The target is a STAS/SEC14 domain-containing protein from Bacteroidota.

Target sequence: MITKLESLRPDTLVYELSWAIIGAEIASIEPDLKEMEDKYGKVKLLISLNSKGETFDALLEQFILGIKHWNKIDKIAFVGEKKWWKPLIAINNVFTKFDEKYFDLDEFDAAWEWLGES

Starting nanobody, numbered sequentially along the chain: DVQLVESGGGLVQAGGSLRVSCAASGRTSSIYNIGWFRQAPGKEREFVAAIDVKLQTVYYADSVKGRFTISRDSAKNTVYLQMNSLKPEDTAVYYCAAKRSPDVSDYNIPSKYDYWGQGTQVTVSS

Modelled complex:
């Protein structure tokens, strides 16, 4: 499930990912991606991961595979509970045109710094 | 260990504007949400608006969306609620509250908020 949250940063989209992601949900966020591309020339994302009963690998892979073809994605910060090292390995097997970085729940400030003024 | 002090309440005529402030002090690094709730005479306390200071996201009750704006000055550790196009129905005591829980889904649940201010009266005359 992809839930859109209203961001205070006008150049950055914020979503929460939970459970499983389906293709209709990926299609539903495409207008947001286009709006950000039209307005800023690139798309930045902060993604909050809800890991209740699911692995981070599955959520990350489903999301990355769903959006990897979008040309103007610049950076994606993933923030979630770090319970196992496996999510980073799964991402390394997916070719993307954008930078992605993973942050723990106590690293929100670092995530924002990396996305923007870092 | 967190203190919240509201200010800026008062009397305003319908259609007018008012800004209320919530100054936070103490151990604020553990706070995920700062929110505004209100309670009118004879009614239950209801959610108005909240800001998640970690995700940098904002949330509004349907009854205030488009009229009210929540914002934060992180340097002053202060949250503002700008209230425009005020209606007599907005008359209430406005409470600032702070939540330590990182759960993103409970921003509108008063019982999830750990710290509360004393409230500031907002009165909208017809």
């Amino acid at each position: 499930m992809i839930t859109k949250l209203e961001s205070l940063r006008p150049d950055t989209l914020v979503y929460e990912l939970s459970w499983a992601i389906i293709g209709a949900e990926i299609a539903s966020i495409e207008p947001d991606l286009k709006e950000m591309e039209d307005k800023y020339g690139k798309v930045k994302l902060l993604i909050s991961l809800n890991s209740k009963g699911e692995t981070f690998d599955a959520l990350l892979e489903q999301f990355i595979l769903g959006i990897k073809h979008w040309n103007k994605i610049d950076k994606i910060a993933f923030v979630g509970e770090k319970k196992w090292w496996k999510p980073l390995i799964a991402i390394n097997n997916v070719f993307t045109k954008f930078d992605e970085k993973y942050f723990d729940l106590d690293e929100f400030d670092a995530a924002w710094e990396w996305l923007g003024e870092s | 260990d967190v203190q919240l002090v509201e200010s800026g309440g008062g009397l305003v005529q319908a259609g007018g504007s008012l800004r209320v402030s919530c100054a936070a002090s103490g151990r604020t690094s553990s706070i995920y949400n700062i929110g505004w709730f209100r309670q009118a005479p004879g009614k239950e306390r209801e959610f108005v608006a909240a800001i998640d200071v970690k995700l940098q996201t904002v949330y509004y009750a349907d009854s205030v969306k488009g009229r009210f704006t929540i914002s934060r000055d992180s340097a002053k550790n202060t949250v503002y609620l700008q209230m425009n196009s005020l209606k007599p129905e907005d008359t209430a005591v406005y409470y600032c509250a702070a939540k330590r829980s990182p759960d993103v889904s409970d921003y509108n649940i008063p019982s999830k908020y750990d710290y509360w201010g004393q409230g500031t009266q907002v009165t909208v005359s017809s």

Every structure and binding effect described here comes from computation, and none has been measured.

We begin with Q56L/V58H/D103W, which is predicted to weaken binding severely. In the starting design, Q56 and V58 of CDR2 form backbone-to-backbone hydrogen bonds with the target's L8 and E6, respectively. Q56 also hydrogen-bonds to target R9, while D103 in CDR3 only grazes target K52. The variant has no reliable bound structure, so we cannot tell which swap is responsible, and we keep the starting design.

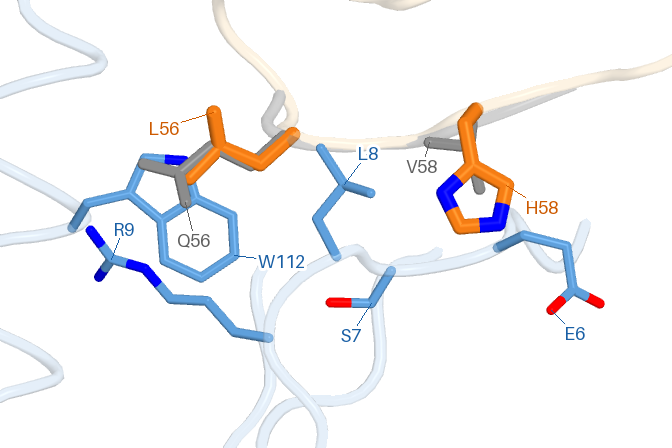
Q56L and V58H beside target E6, L8, R9 and W112, with old side chains in gray, new ones in orange and target residues in blue. These views use one predicted model apiece and draw its polar contacts as dashes; the description keeps to bonds found in a majority of the models.

The next step, K54T/V58I, is expected to reduce affinity sharply. In CDR2, K54 lies against the target's F108 and hydrogen-bonds through its backbone to W112, while V58 rests on target E6 and L8. One side chain shortens, the other grows, and the nanobody no longer docks convincingly. Neither swap is kept.

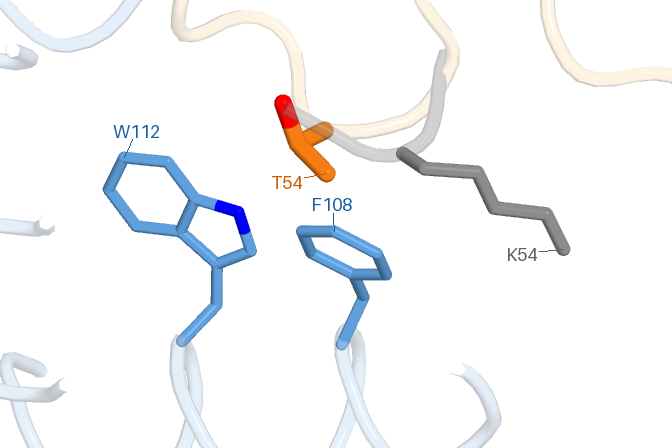
K54T near target F108 and W112, with the variant laid onto the earlier design's pose.

Now take S105H in CDR3, which is predicted to improve binding greatly. The serine has no lasting contact, whereas the histidine reaches the target's T3. The nanobody's Y59 and V104 also both come to rest on target L5. The larger ring may help settle the nanobody against the target's N-terminal segment, with benefits beyond its own contact. This becomes the best design so far.

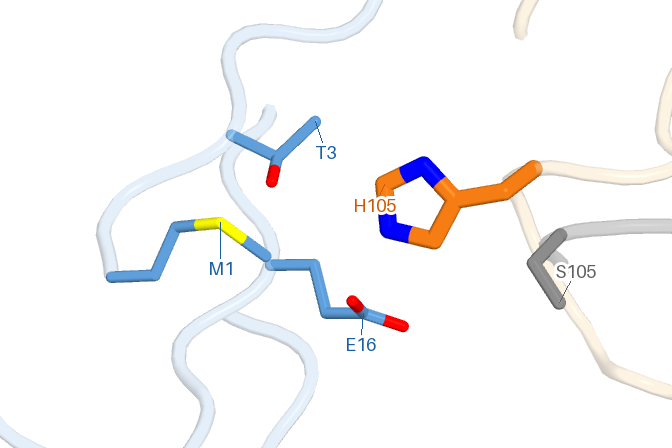
S105H with target M1, T3 and E16.

Next door, V104S is predicted to impair binding. The valine touches the target's L5 and E16. Serine trades that packing for a hydrogen bond to E16, and the nanobody's H105 also bonds to E16. Meanwhile, H105 leaves target T3, and Y59 leaves target L5. The new polar bonds apparently do not repay the lost packing, so valine stays.

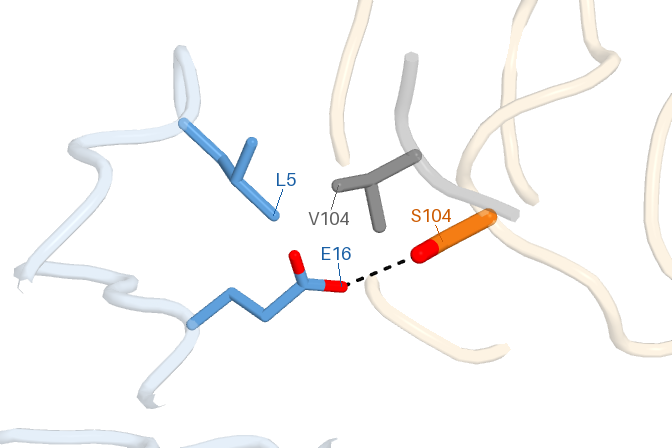
V104S with target L5 and E16.

Back in CDR2, L55F/Y59L is predicted to be highly damaging. L55 sits against the target's F108, and Y59 against its L5. With a ring added at one position and removed at the other, no dependable complex emerges. Either swap could be the cause, and both are dropped.

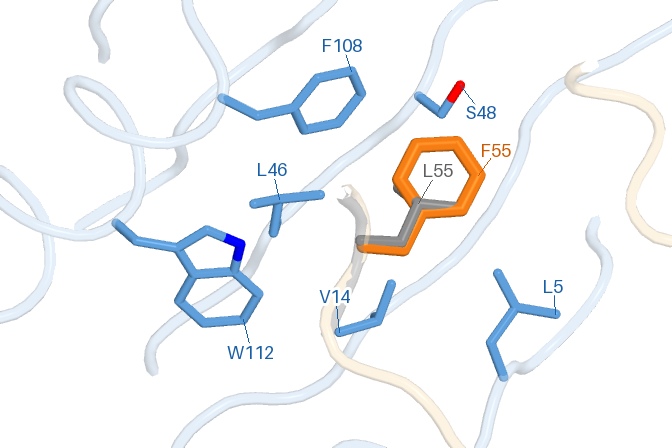
L55F among target L5, V14, L46, S48, F108 and W112.

K54L, on its own, is predicted to weaken binding drastically. Lysine's contacts with the target's F108 and W112 give way to an uncertain placement of the whole nanobody. Leucine might seem a natural partner for aromatic rings, but this site may need lysine's long, unbranched chain or its charge. The contacts do not say which, and we keep lysine.

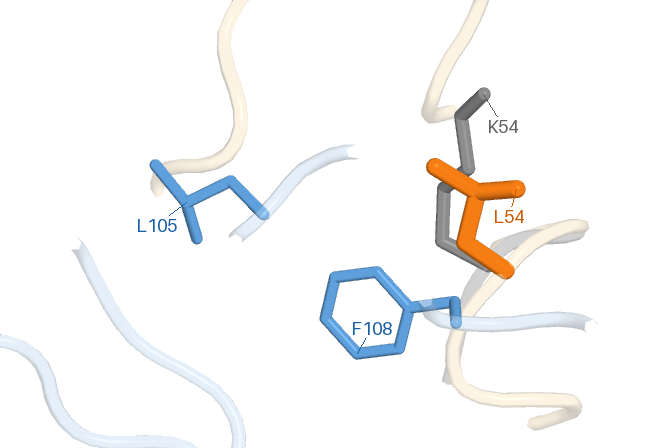
K54L beside target L105 and F108.

With I51F/K54Y/L55I, affinity is expected to fall steeply. The nanobody's I51 normally touches target L8, and K54 and L55 both touch target F108. The variant yields no trustworthy complex and is set aside. Losing lysine is a plausible cause, given the previous step, but the other swaps are not tested separately.

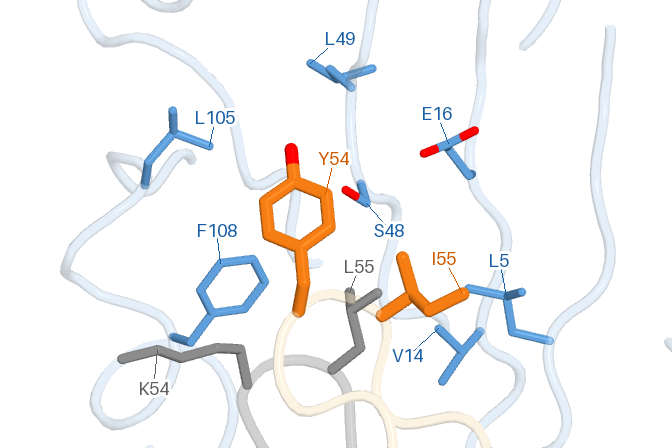
L55I and K54Y, laid onto the earlier design's pose, near target L5, V14, L105 and F108.

Y32K/L55I brings in CDR1, and it is predicted to impair binding heavily. Both original residues lean on the target's F108. Losing a ring at 32 and moving the branch point at 55 could each spoil that fit, but without a credible bound structure this remains a guess. The best design so far still carries only S105H.

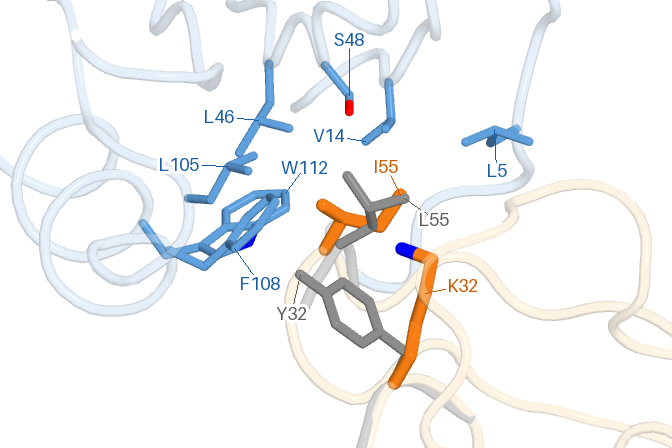
L55I and Y32K, laid onto the earlier design's pose, around target V14, L105, F108 and W112.

Returning to CDR3, V104T is expected to reduce affinity substantially. Like serine, threonine hydrogen-bonds to the target's E16 and gives up L5. Again the nanobody's H105 shifts from target T3 to E16, and Y59 loses target L5. Threonine is nearly valine's shape, which suggests that nonpolar character is what matters here, although the contacts do not explain why it fares worse than serine. Valine stays.

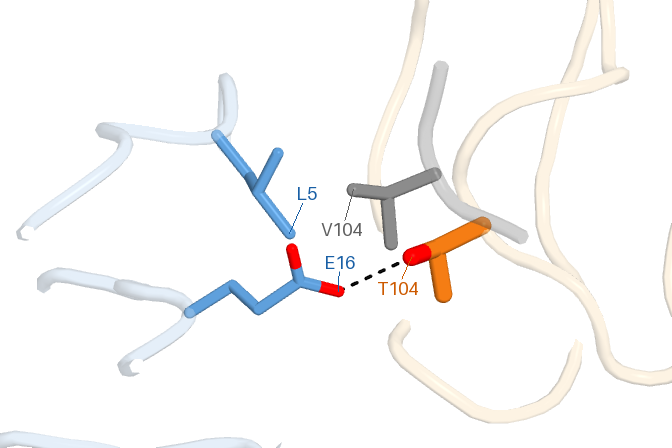
V104T with target L5 and E16.

For Q56W/T57Y/V58Y, the swaps are predicted to be very damaging. This stretch of CDR2 runs along the target's E6 to R9 loop, with T57 touching target L5, E6 and V14. The variant cannot be placed with any certainty. A row of large rings may leave the two backbones too little room to pair, and we discard it.

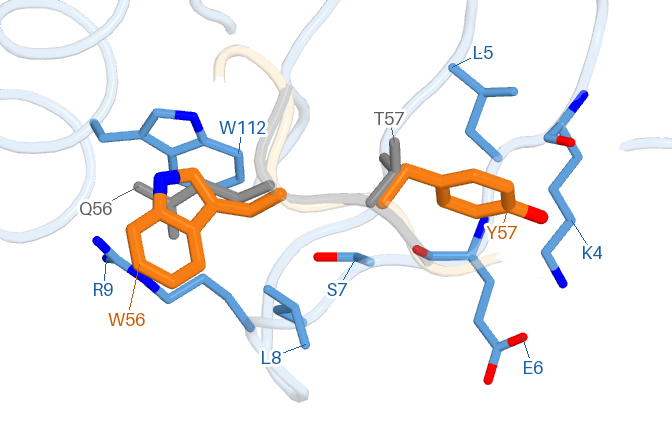
T57Y and Q56W, laid onto the earlier design's pose, along target L5, E6, L8, R9 and W112.

Next, V58K/V104K is predicted to weaken binding markedly. K58 keeps valine's contacts and adds a salt bridge to the target's E6. K104 forms a salt bridge with target E16 and a hydrogen bond to S48, but loses L5. Once more, the nanobody's Y59 and H105 come away from target L5 and T3. The pattern resembles the other polar swaps at 104, though K58 may contribute. Complementary charges do not appear to be enough, and both valines remain.

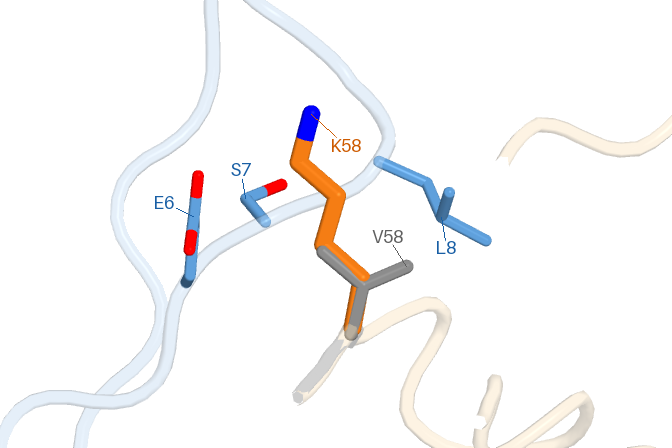
V58K beside target E6, S7 and L8.

D52N/L55M/T57A, all in CDR2, is predicted to strengthen binding. Position 52 has no persistent contact before or after. Where leucine touches only the target's F108, methionine also reaches L5, V14, L46 and S48. Alanine at 57 keeps target L5 but gives up E6 and V14. Flexible methionine may fill this largely hydrophobic pocket better, with alanine making room, but no swap is isolated. All three join the best design so far.

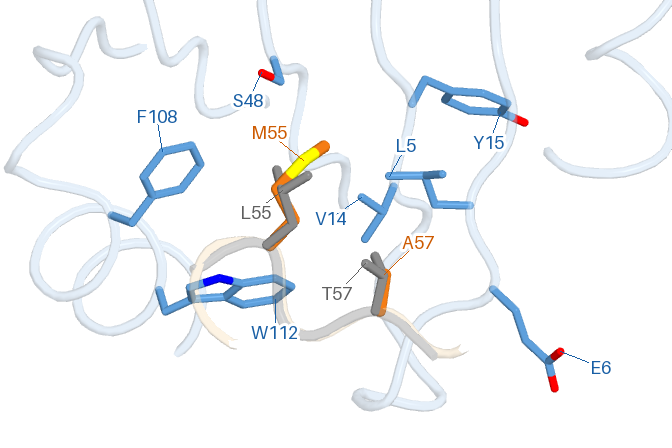
L55M and T57A among target L5, E6, V14, S48, F108 and W112.

On that background, Q56W/V104Y is predicted to impair binding severely. Q56 lies against the target's L8 and W112 and hydrogen-bonds to R9, while V104 touches target L5 and E16. With bulky rings at both positions, no convincing complex forms. Crowding at either site is plausible, and neither swap is carried forward.

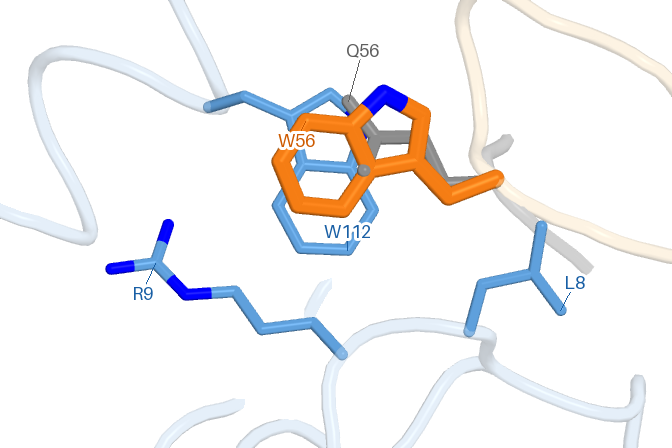
Q56W with target L8, R9 and W112.

Y32F/K54Y/Q56M is expected to reduce affinity greatly. By now the nanobody's Y32 only brushes the target's L105 and F108, whereas K54 and Q56 both engage target W112. The variant has no well-defined binding mode and is dropped. That matches every other replacement of K54 or Q56, and so tells us little about phenylalanine at 32.

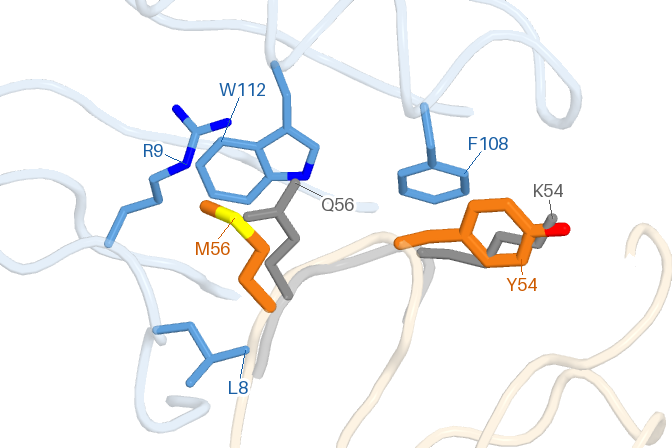
Q56M and K54Y, laid onto the earlier design's pose, near target L8, R9, F108 and W112.

Y59L, this time alone, is predicted to be strongly damaging. Tyrosine rests on the target's L5, and leucine keeps no stable contact with the target. Being hydrophobic is apparently insufficient when the side chain lacks the ring's reach. This swap could also account for the earlier L55F/Y59L result, so phenylalanine at 55 remains an open question. Tyrosine stays.

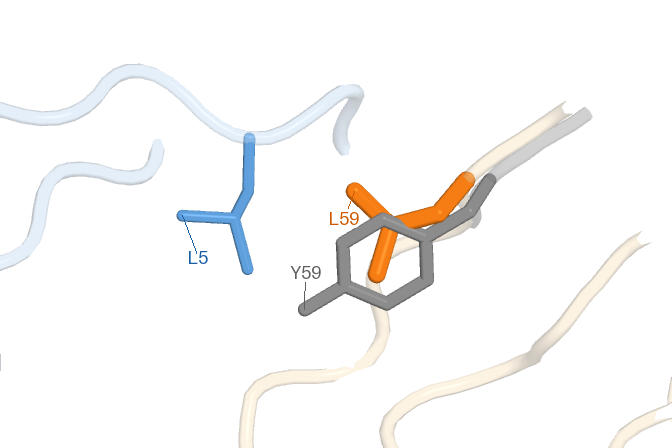
Y59L beside target L5.

Y32W/P110V is predicted to enhance affinity. Where tyrosine only skims the target's L105 and F108, the larger tryptophan settles against F108. Position 110 in CDR3 has no sustained target contact as either proline or valine. Better aromatic packing is the visible explanation, but an indirect effect of removing proline cannot be excluded. Both swaps are kept.

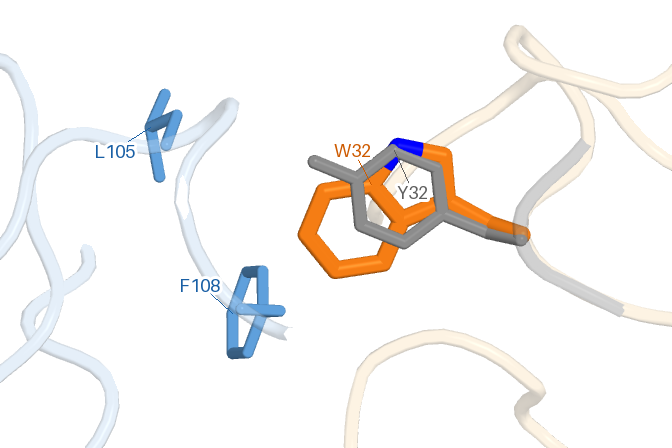
Y32W with target L105 and F108.

The best design overall carries Y32W/D52N/L55M/T57A/S105H/P110V. It is predicted to bind far more strongly than the starting nanobody, with a confidently modelled interface.

Final sequence: DVQLVESGGGLVQAGGSLRVSCAASGRTSSIWNIGWFRQAPGKEREFVAAINVKMQAVYYADSVKGRFTISRDSAKNTVYLQMNSLKPEDTAVYYCAAKRSPDVHDYNIVSKYDYWGQGTQVTVSS

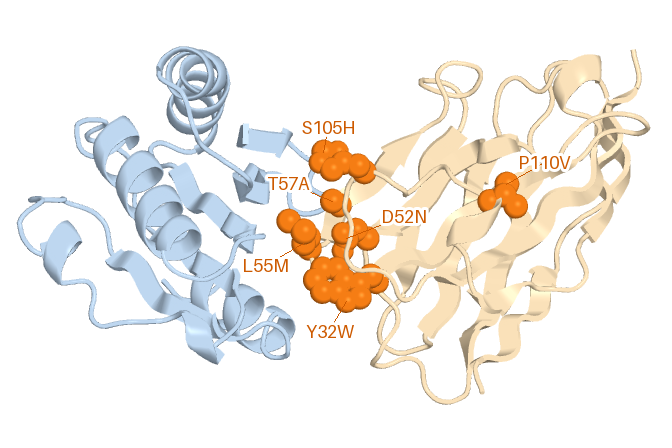
The whole final complex, with the target in pale blue, the nanobody in pale orange and the side chains that differ from the start as orange spheres.

So what does this target want from a binder? The predictions favor a CDR2 that pairs its backbone with target E6 and L8 through V58 and Q56, with glutamine also bonding to R9 and I51 resting on L8. Around the target's F108 and W112, they favor lysine at 54. They also favor flexible methionine at 55 alongside small alanine at 57, and a large aromatic at 32, although each of these arrives with other swaps. At the target's N-terminal end, they favor tyrosine at 59 and nonpolar valine at 104 against L5, and histidine at 105 against T3.

The predictions argue against replacing K54, shortening Y59, or loading positions 56 to 58 with bulky rings, the last judged only from combined swaps. They also argue against polar or charged side chains at 104, where a new bond to the target's E16 consistently comes with lost packing against its L5 and T3.